A phenylalanine sits among arginines and a lysine in the tail of the target, offering a greasy ring in a positively charged neighbourhood. The target is a bacteriophage CI repressor from Bacteroidota, possibly a single domain of it, and the binder is a nanobody.

Target sequence: MQNPESQLINKRFFQAIDELVSRRVLRGKISFATKYELNPGNFYQLRKKPVNEFQLCYLTWLVRDFGVSSQWLLTGEGEMFSRRFKQ

Starting nanobody: QVQLQESGGGLEQAGDSLRLSCAASGLTYNIIALGWFRQAPGKEREFVAYINAVTGDTYYTNSVKGRFTISRDNAKNTVYLQMNSLKPEDTAVYYCARGLRVPDSIRESSFDYWGQGTQVTVSS

A model of the two together, with the target as the first chain:
């Protein structure tokens, strides 16, 4: 059985994907898969089967490339997006 | 194949305003780092303005703060540079630049695609 904390991390991952689509940073819900050359059908199914084929590197890609906060992604605390620069 | 097209450059007098546009074509997925650079004759290309497409946060080089505004039109995949209170020192070729990730720092290497440039000339 999947651990409840792992399920929450998976849920936040897809919340971030959906927010990026809403902001038109991603064109659609499978655009993340297209960007990283993942199979779009398999990626689409991850929403229904988060334990089976979810890869930890997807978390790294959200944090590194889209500025998603690692603290929020892993714990739910703080804001979804981090600020990278101070002027 | 991603292509960036700048437009709006021209000859202006000091104190005037000018709006540059940068449209992208040929790209079907996200571009999230959006910036303008400029290169004056005999100088290295320098950073002017940046907008983070994810957060909307903007950053400017000190010499243009309060005078220039970067913005984007999410629906048209277009970025703009509104240049007010132009000075002769703003004379340069202006380049738009776009990148596939939120950068750690704003440098030329942070951007994956570049336009051909548009000339802005400001006379006193």
């Amino acid at each position: 059985m999947q651990n409840p904390e792992s399920q929450l991390i998976n849920k936040r991952f897809f919340q971030a994907i959906d927010e990026l689509v809403s902001r038109r940073v991603l064109r659609g819900k499978i655009s993340f898969a297209t960007k990283y050359e993942l199979n779009p059908g398999n990626f689409y199914q991850l929403r229904k089967k988060p334990v089976n084929e979810f890869q930890l590197c997807y978390l790294t890609w959200l944090v590194r490339d889209f500025g998603v906060s690692s603290q929020w992604l892993l714990t739910g605390e703080g804001e979804m997006f981090s600020r990278r620069f101070k002027q | 194949q991603v292509q960036l097209q700048e437009s709006g450059g021209g000859l202006e007098q000091a104190g005037d305003s000018l709006r540059l546009s940068c449209a992208a074509s040929g790209l079907t997925y996200n571009i999230i780092a959006l910036g303008w650079f400029r290169q004056a004759p005999g100088k290295e290309r320098e950073f002017v303005a940046y907008i983070n497409a994810v957060t909307g946060d903007t950053y400017y080089t000190n010499s243009v703060k309060g005078r220039f505004t970067i913005s984007r039109d999410n629906a048209k995949n277009t970025v703009y540079l509104q240049m007010n209170s132009l000075k002769p020192e703003d004379t340069a070729v202006y380049y738009c630049a776009r990148g596939l990730r939120v950068p750690d720092s704003i440098r030329e290497s942070s951007f994956d695609y570049w336009g051909q440039g548009t000339q802005v000339t400001v006379s006193s």

Numbering runs sequentially along each chain rather than following an antibody scheme. All structures and binding effects here are computed; none is measured in a laboratory.

That phenylalanine is the target's F85, and the nanobody's Y50, Y59, P103 and I106 start out against it. Replacements are always in the nanobody, and each variant is compared with the parent, the best design so far.

## Variant 1: P103Y

The replacement under evaluation is P103Y, and the result is predicted to bind far more loosely than the parent. P103, in CDR3, rests against the target's F85, while the tyrosine version cannot be placed reliably on the target. Proline may supply both a compact contact and a useful restraint on the loop.

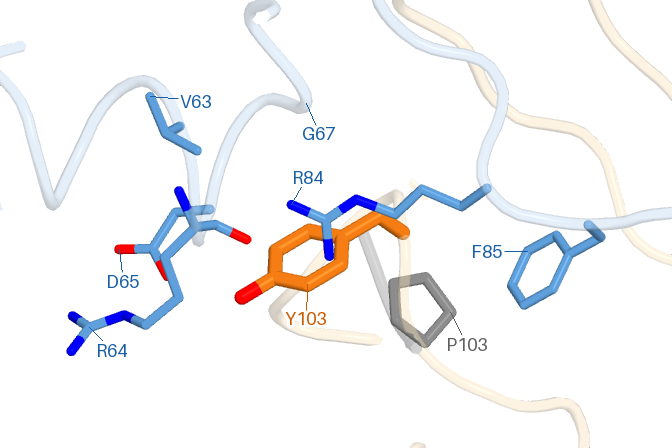
P103Y overlaid on the parent's pose near target R64, D65, R84 and F85, with the old side chain gray, the new one orange and target residues blue. Dashes in these pictures mark polar contacts in a single prediction; the text counts only contacts that most of the models share.

## Variant 2: Y50Q and Y59T

Together, Y50Q and Y59T sharply reduce predicted target engagement. Both CDR2 tyrosines lie against the target's F85, and Y59 also meets Q87. No dependable complex emerges with the smaller polar residues. Lost aromatic contact is a plausible cause, though neither replacement is tested alone.

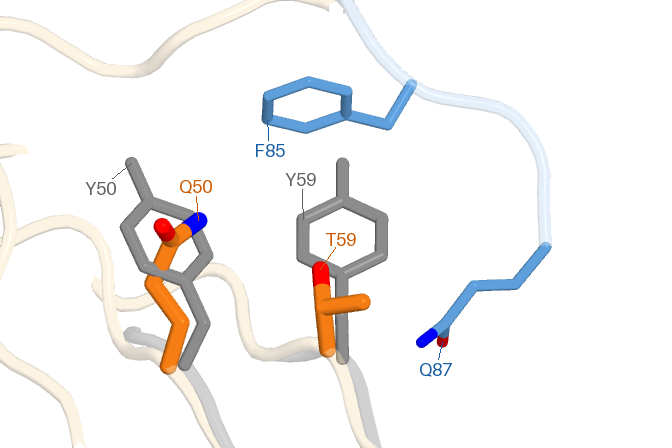
Y50Q and Y59T overlaid on the parent's pose beside target F85 and Q87.

## Variant 3: I31P, L34M and D104T

With I31P, L34M and D104T, predicted binding goes far down. The CDR1 residues I31 and L34 have no lasting target contact, whereas D104 in CDR3 forms a salt bridge with the target's R84. The variant's position is uncertain, so the missing charge cannot be separated from a possible distortion of CDR1 by proline.

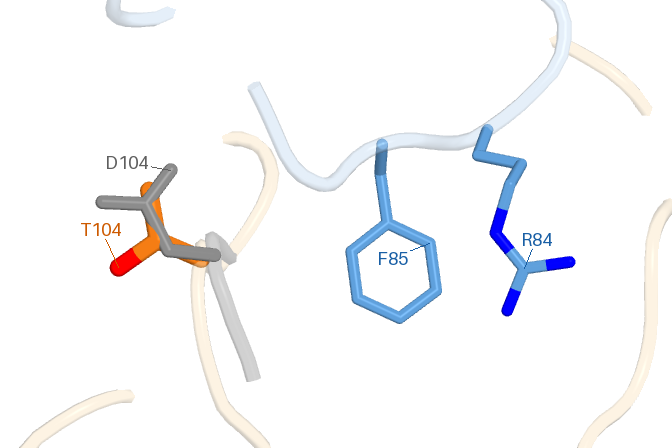
D104T beside target R84 and F85.

## Variant 4: R101P

Here R101P is evaluated, giving a much looser predicted binder. In CDR3, R101 forms a salt bridge with the target's D65, despite lying near the like-charged R64. Proline yields no convincing complex, perhaps because it removes the long charged side chain and constrains the backbone at once.

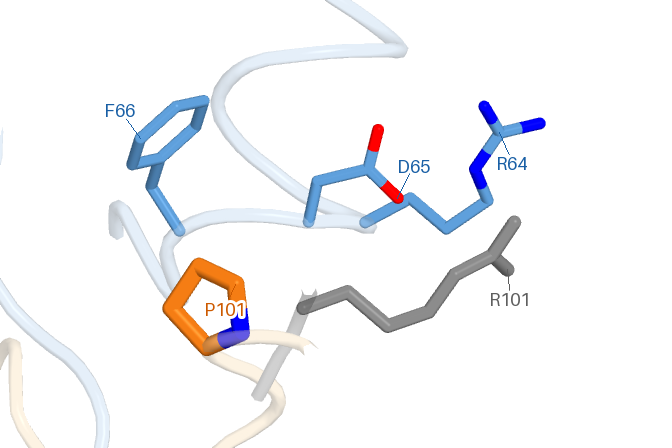
R101P overlaid on the parent's pose near target R64, D65 and F66.

## Variant 5: V102W

The computed effect of V102W on engagement is a large reduction. V102, in CDR3, nestles against the target's F66 and R84 and makes a backbone hydrogen bond with D65. Tryptophan leaves the binding arrangement unresolved; its double ring may be too bulky here.

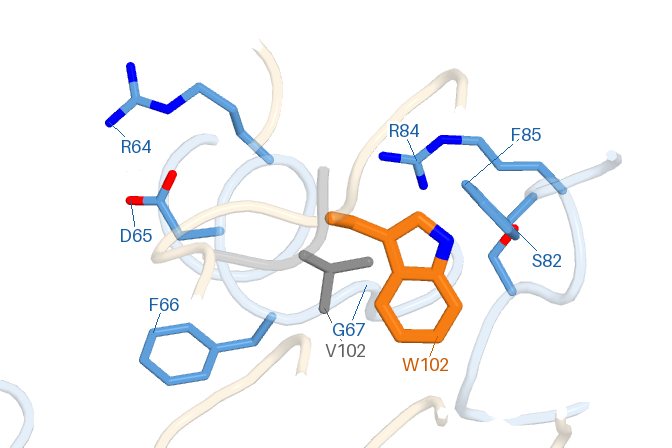
V102W amid target R64, D65, F66, R84 and F85.

## Variant 6: N30I and P103Y

For N30I with P103Y, predicted binding goes down. In CDR1, N30 touches the target's K35, whereas I30 meets R24 and V25 and bonds to the V25 backbone. Y103 lies against the target's R84 and K86 instead of F85, and the nanobody's V102 loses its bond to D65. CDR3 appears to sit differently, consistent with a shaping role for proline.

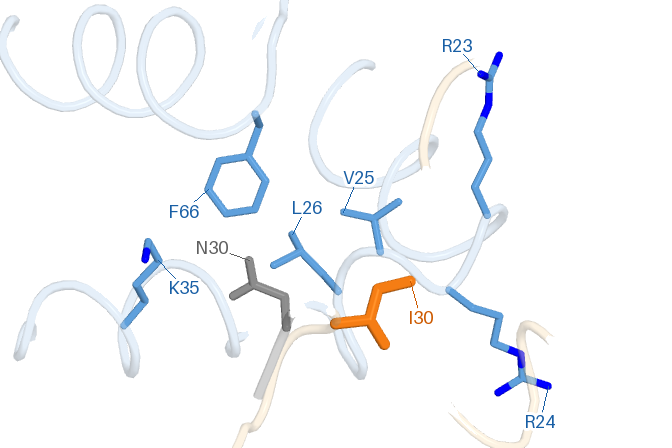
N30I near target R24, V25 and K35.

## Variant 7: T55D and P103I

The pair evaluated is T55D and P103I, and the variant is expected to bind far more loosely. T55 in CDR2 touches the target's F81, and P103 touches F85; the new design has no trustworthy placement. A charge beside F81 may be costly, but this variant also lacks the proline.

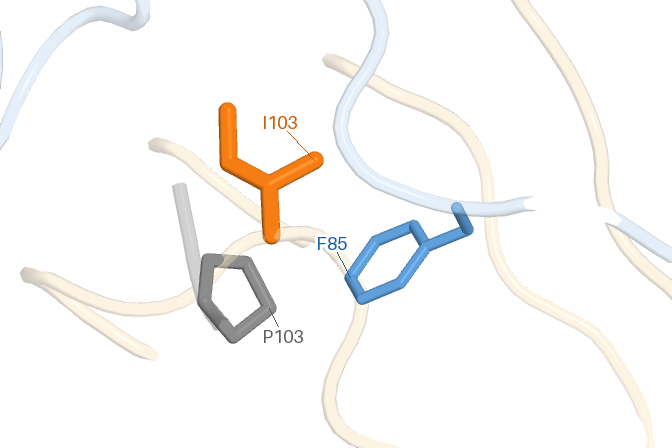
P103I overlaid on the parent's pose beside target F85.

## Variant 8: T28S, L100E and D104T

In combination, T28S, L100E and D104T improve predicted engagement. L100 in CDR3 offers the target's K35 a backbone hydrogen bond, while E100 forms a salt bridge with it. In CDR1, S28 gains a backbone hydrogen bond to the target's R27, where T28 has no stable contact. T104 gives up the R84 salt bridge and only grazes the tail.

Matching glutamate to lysine is an attractive explanation, although no replacement is isolated. This variant becomes the parent.

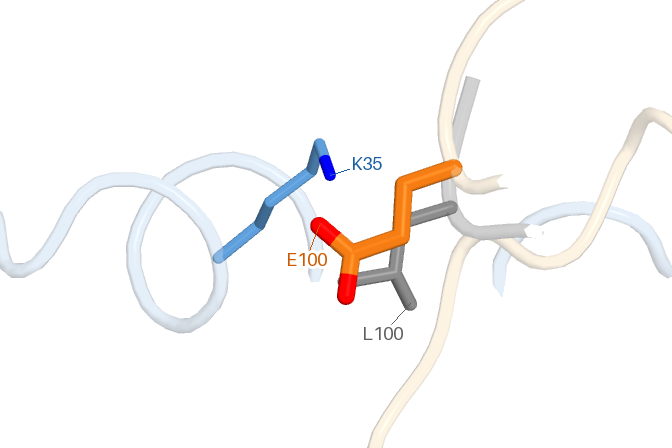
L100E beside target K35.

## Variant 9: Y59F

With Y59F, predicted binding stays about level. Removing the hydroxyl leaves a ring that still meets the target's Q87 but no longer F85. The hydroxyl seems dispensable, and the parent is retained.

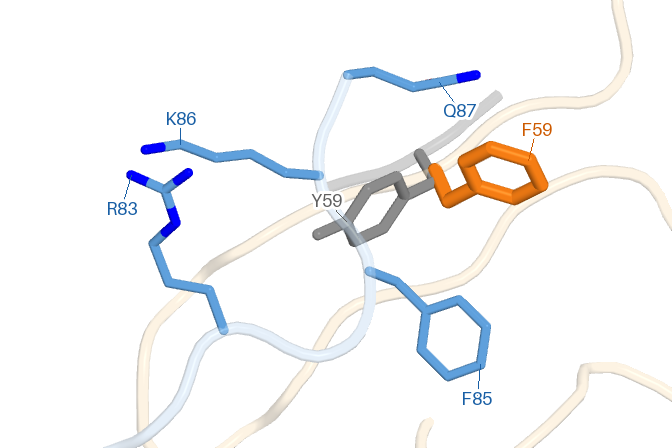
Y59F near target R83, F85, K86 and Q87.

## Variant 10: N30F and T58V

Evaluating N30F with T58V gives a looser predicted binder. N30 now only brushes the target's V25, while F30 spreads across R24 to R27 and bonds to the V25 backbone. In CDR2, V58 loses threonine's faint contact with the target's Q87. The broader contact does not explain the decline, but both variants with a hydrophobic residue at position 30 trail their parents.

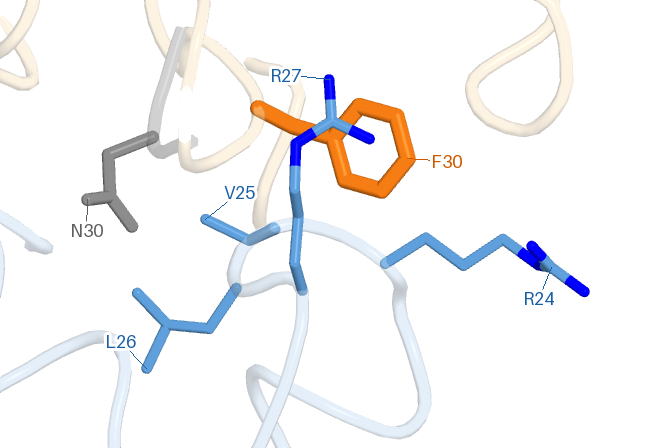
N30F beside target R24, V25, L26 and R27, with the old binder overlaid on the new pose.

## Variant 11: L34M and R107T

The modelled effect of L34M and R107T is improved engagement. Neither position, in CDR1 and CDR3 respectively, holds a target contact before or after. Elsewhere, the nanobody's S28 and V102 gain backbone-to-backbone bonds with the target's R27 and R64, and Y29 bonds to K35, while R101 loses its D65 salt bridge.

The benefit is presumably indirect, through loop shape or less positive charge near a basic site. Both replacements are carried forward.

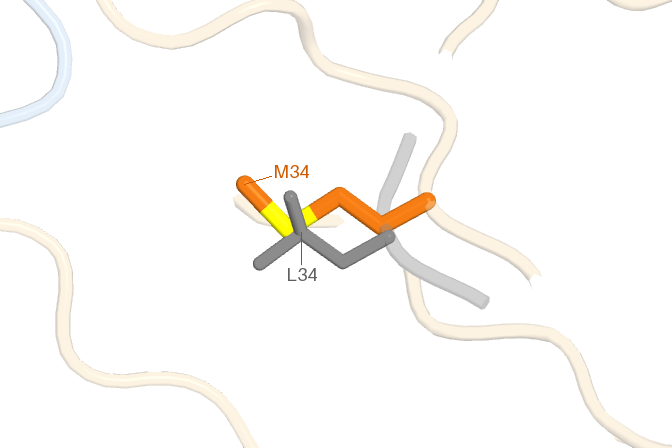
L34M, with no target residue close enough to be drawn.

## Variant 12: L27Q, S28T and Y59F

For L27Q, S28T and Y59F, predicted binding goes down. Q27 loses leucine's light touch on the target's R27, and T28 loses serine's backbone bonds to R27 and S31. The nanobody's Y29 also leaves the target's K35. F59 adds F85 to its Q87 contact, and since Y59F alone is roughly neutral in an earlier parent, the CDR1 changes are the likelier cause.

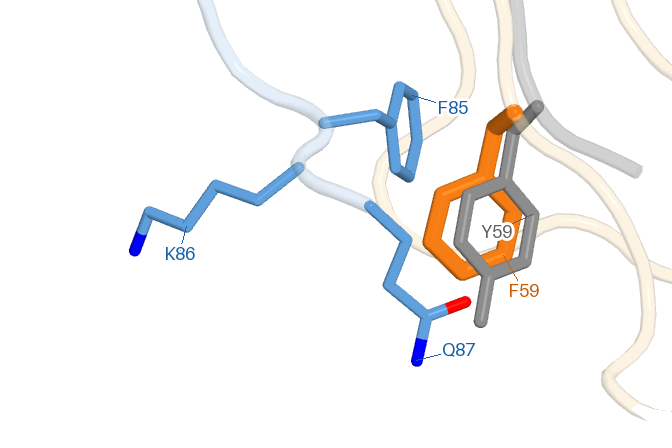
Y59F beside target F85, K86 and Q87.

## Variant 13: Y29D and S105T

Y29D and S105T are evaluated together, and the result is a far looser predicted binder. Y29 lies against the target's L26 and K35 and hydrogen-bonds to the latter. D29 instead forms a salt bridge with R27 and a hydrogen bond with S31, while the nanobody's S28 loses its bonds to those residues. In CDR3, position 105 trades a glancing contact with the target's F85 for one with K86. The new charge pair may be poor compensation for the ring and the backbone bonds.

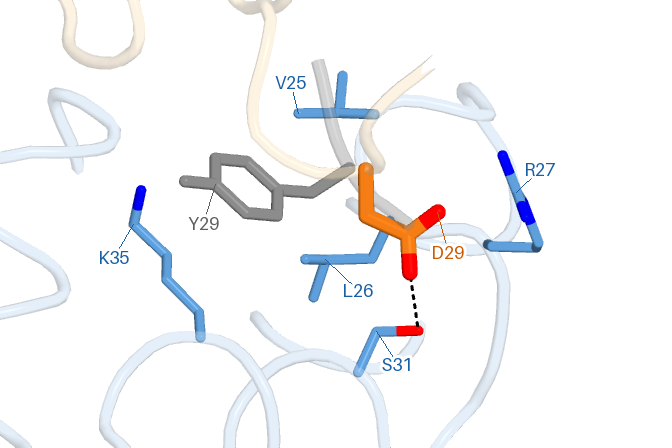
Y29D among target L26, R27, S31 and K35.

## Variant 14: S28A and I106T

With S28A and I106T, computed engagement is comparable to the parent's. A28 keeps both backbone bonds, to the target's R27 and S31, and rests against R27, suggesting that small size matters more than the hydroxyl. T106, in CDR3, touches the target's F85 as isoleucine does. The parent stands.

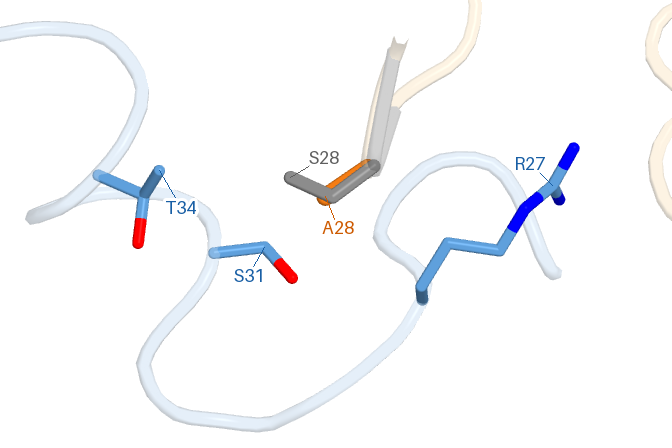
S28A near target R27, S31 and T34.

## Variant 15: V102F

With V102F, predicted binding goes up. Phenylalanine keeps the backbone bond to the target's R64 and the contact with R84, and exchanges F66 for G67 and S82. A single flat ring probably fills this space better than valine. Tryptophan's poor showing may reflect a size limit, though it comes in a different parent. V102F is carried forward.

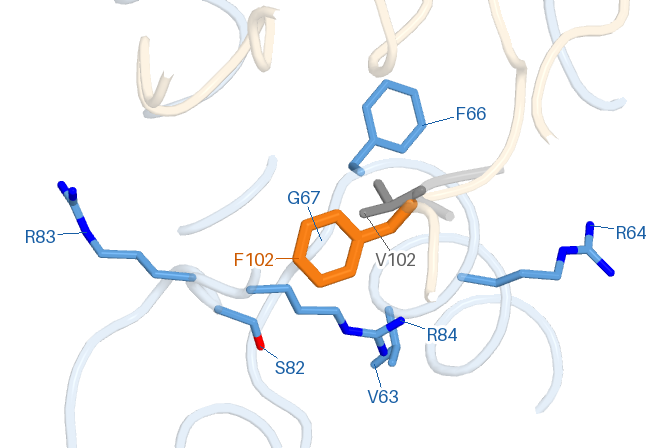
V102F amid target R64, F66, G67, S82 and R84.

## Variant 16: V54I and F102S

The replacements evaluated are V54I and F102S, and the variant is predicted to bind far more loosely. In CDR2, I54 keeps valine's contacts with the target's L20, R23, V25 and F81 and adds F66. S102 leaves G67 and S82 for F66, and its backbone partners become D65 and R84 instead of R64. The nanobody's S28 and Y29 also lose hydrogen bonds. Removing the ring is the likelier cause, though isoleucine could crowd its site.

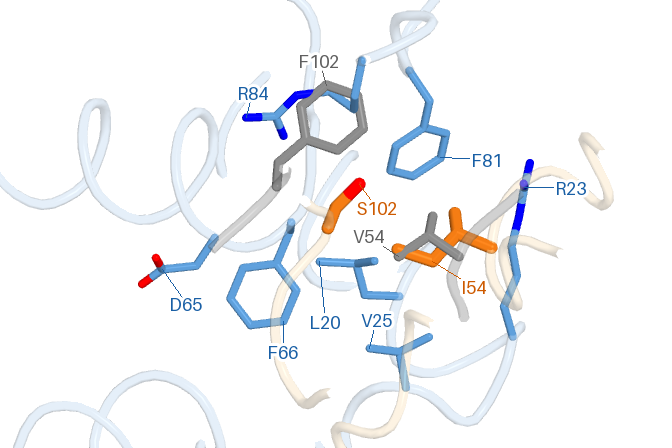
V54I and F102S near target L20, V25, D65, F66, F81 and R84.

## What the target wants

The best design is variant 15, carrying T28S, L34M, L100E, V102F, D104T and R107T. It is predicted to bind far better than the starting nanobody, with a confidently modelled interface.

Final nanobody: QVQLQESGGGLEQAGDSLRLSCAASGLSYNIIAMGWFRQAPGKEREFVAYINAVTGDTYYTNSVKGRFTISRDNAKNTVYLQMNSLKPEDTAVYYCARGERFPTSITESSFDYWGQGTQVTVSS

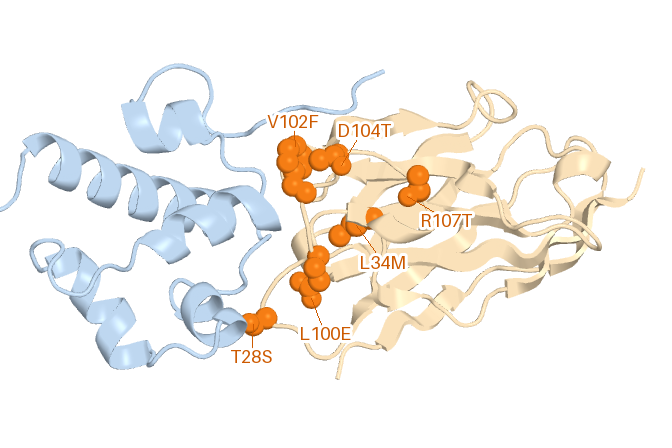
The final complex, with the target pale blue, the binder pale orange and side chains that differ from the start as orange spheres.

The predictions favor a CDR3 with glutamate at 100 facing the target's K35, arginine at 101 alongside R64, phenylalanine at 102 against G67, S82 and R84, and proline at 103 on F85. In CDR1, they favor serine or alanine at 28 for backbone bonding to the target's R27 and S31, tyrosine at 29 against L26 and K35, and asparagine at 30. In CDR2, the favored design keeps rings at 50 and 59 by the target's tail, valine at 54 on the hydrophobic L20, V25 and F81, and aspartate at 57 paired with R83, though the last is never varied.

They disfavor replacing P103, putting proline at 101 or tryptophan at 102, and, on the evidence of combined replacements, exchanging the interface rings for small polar residues. Added contacts or salt bridges alone do not ensure better predicted binding; this site seems to reward well-fitted rings and loops that keep their backbone hydrogen bonds.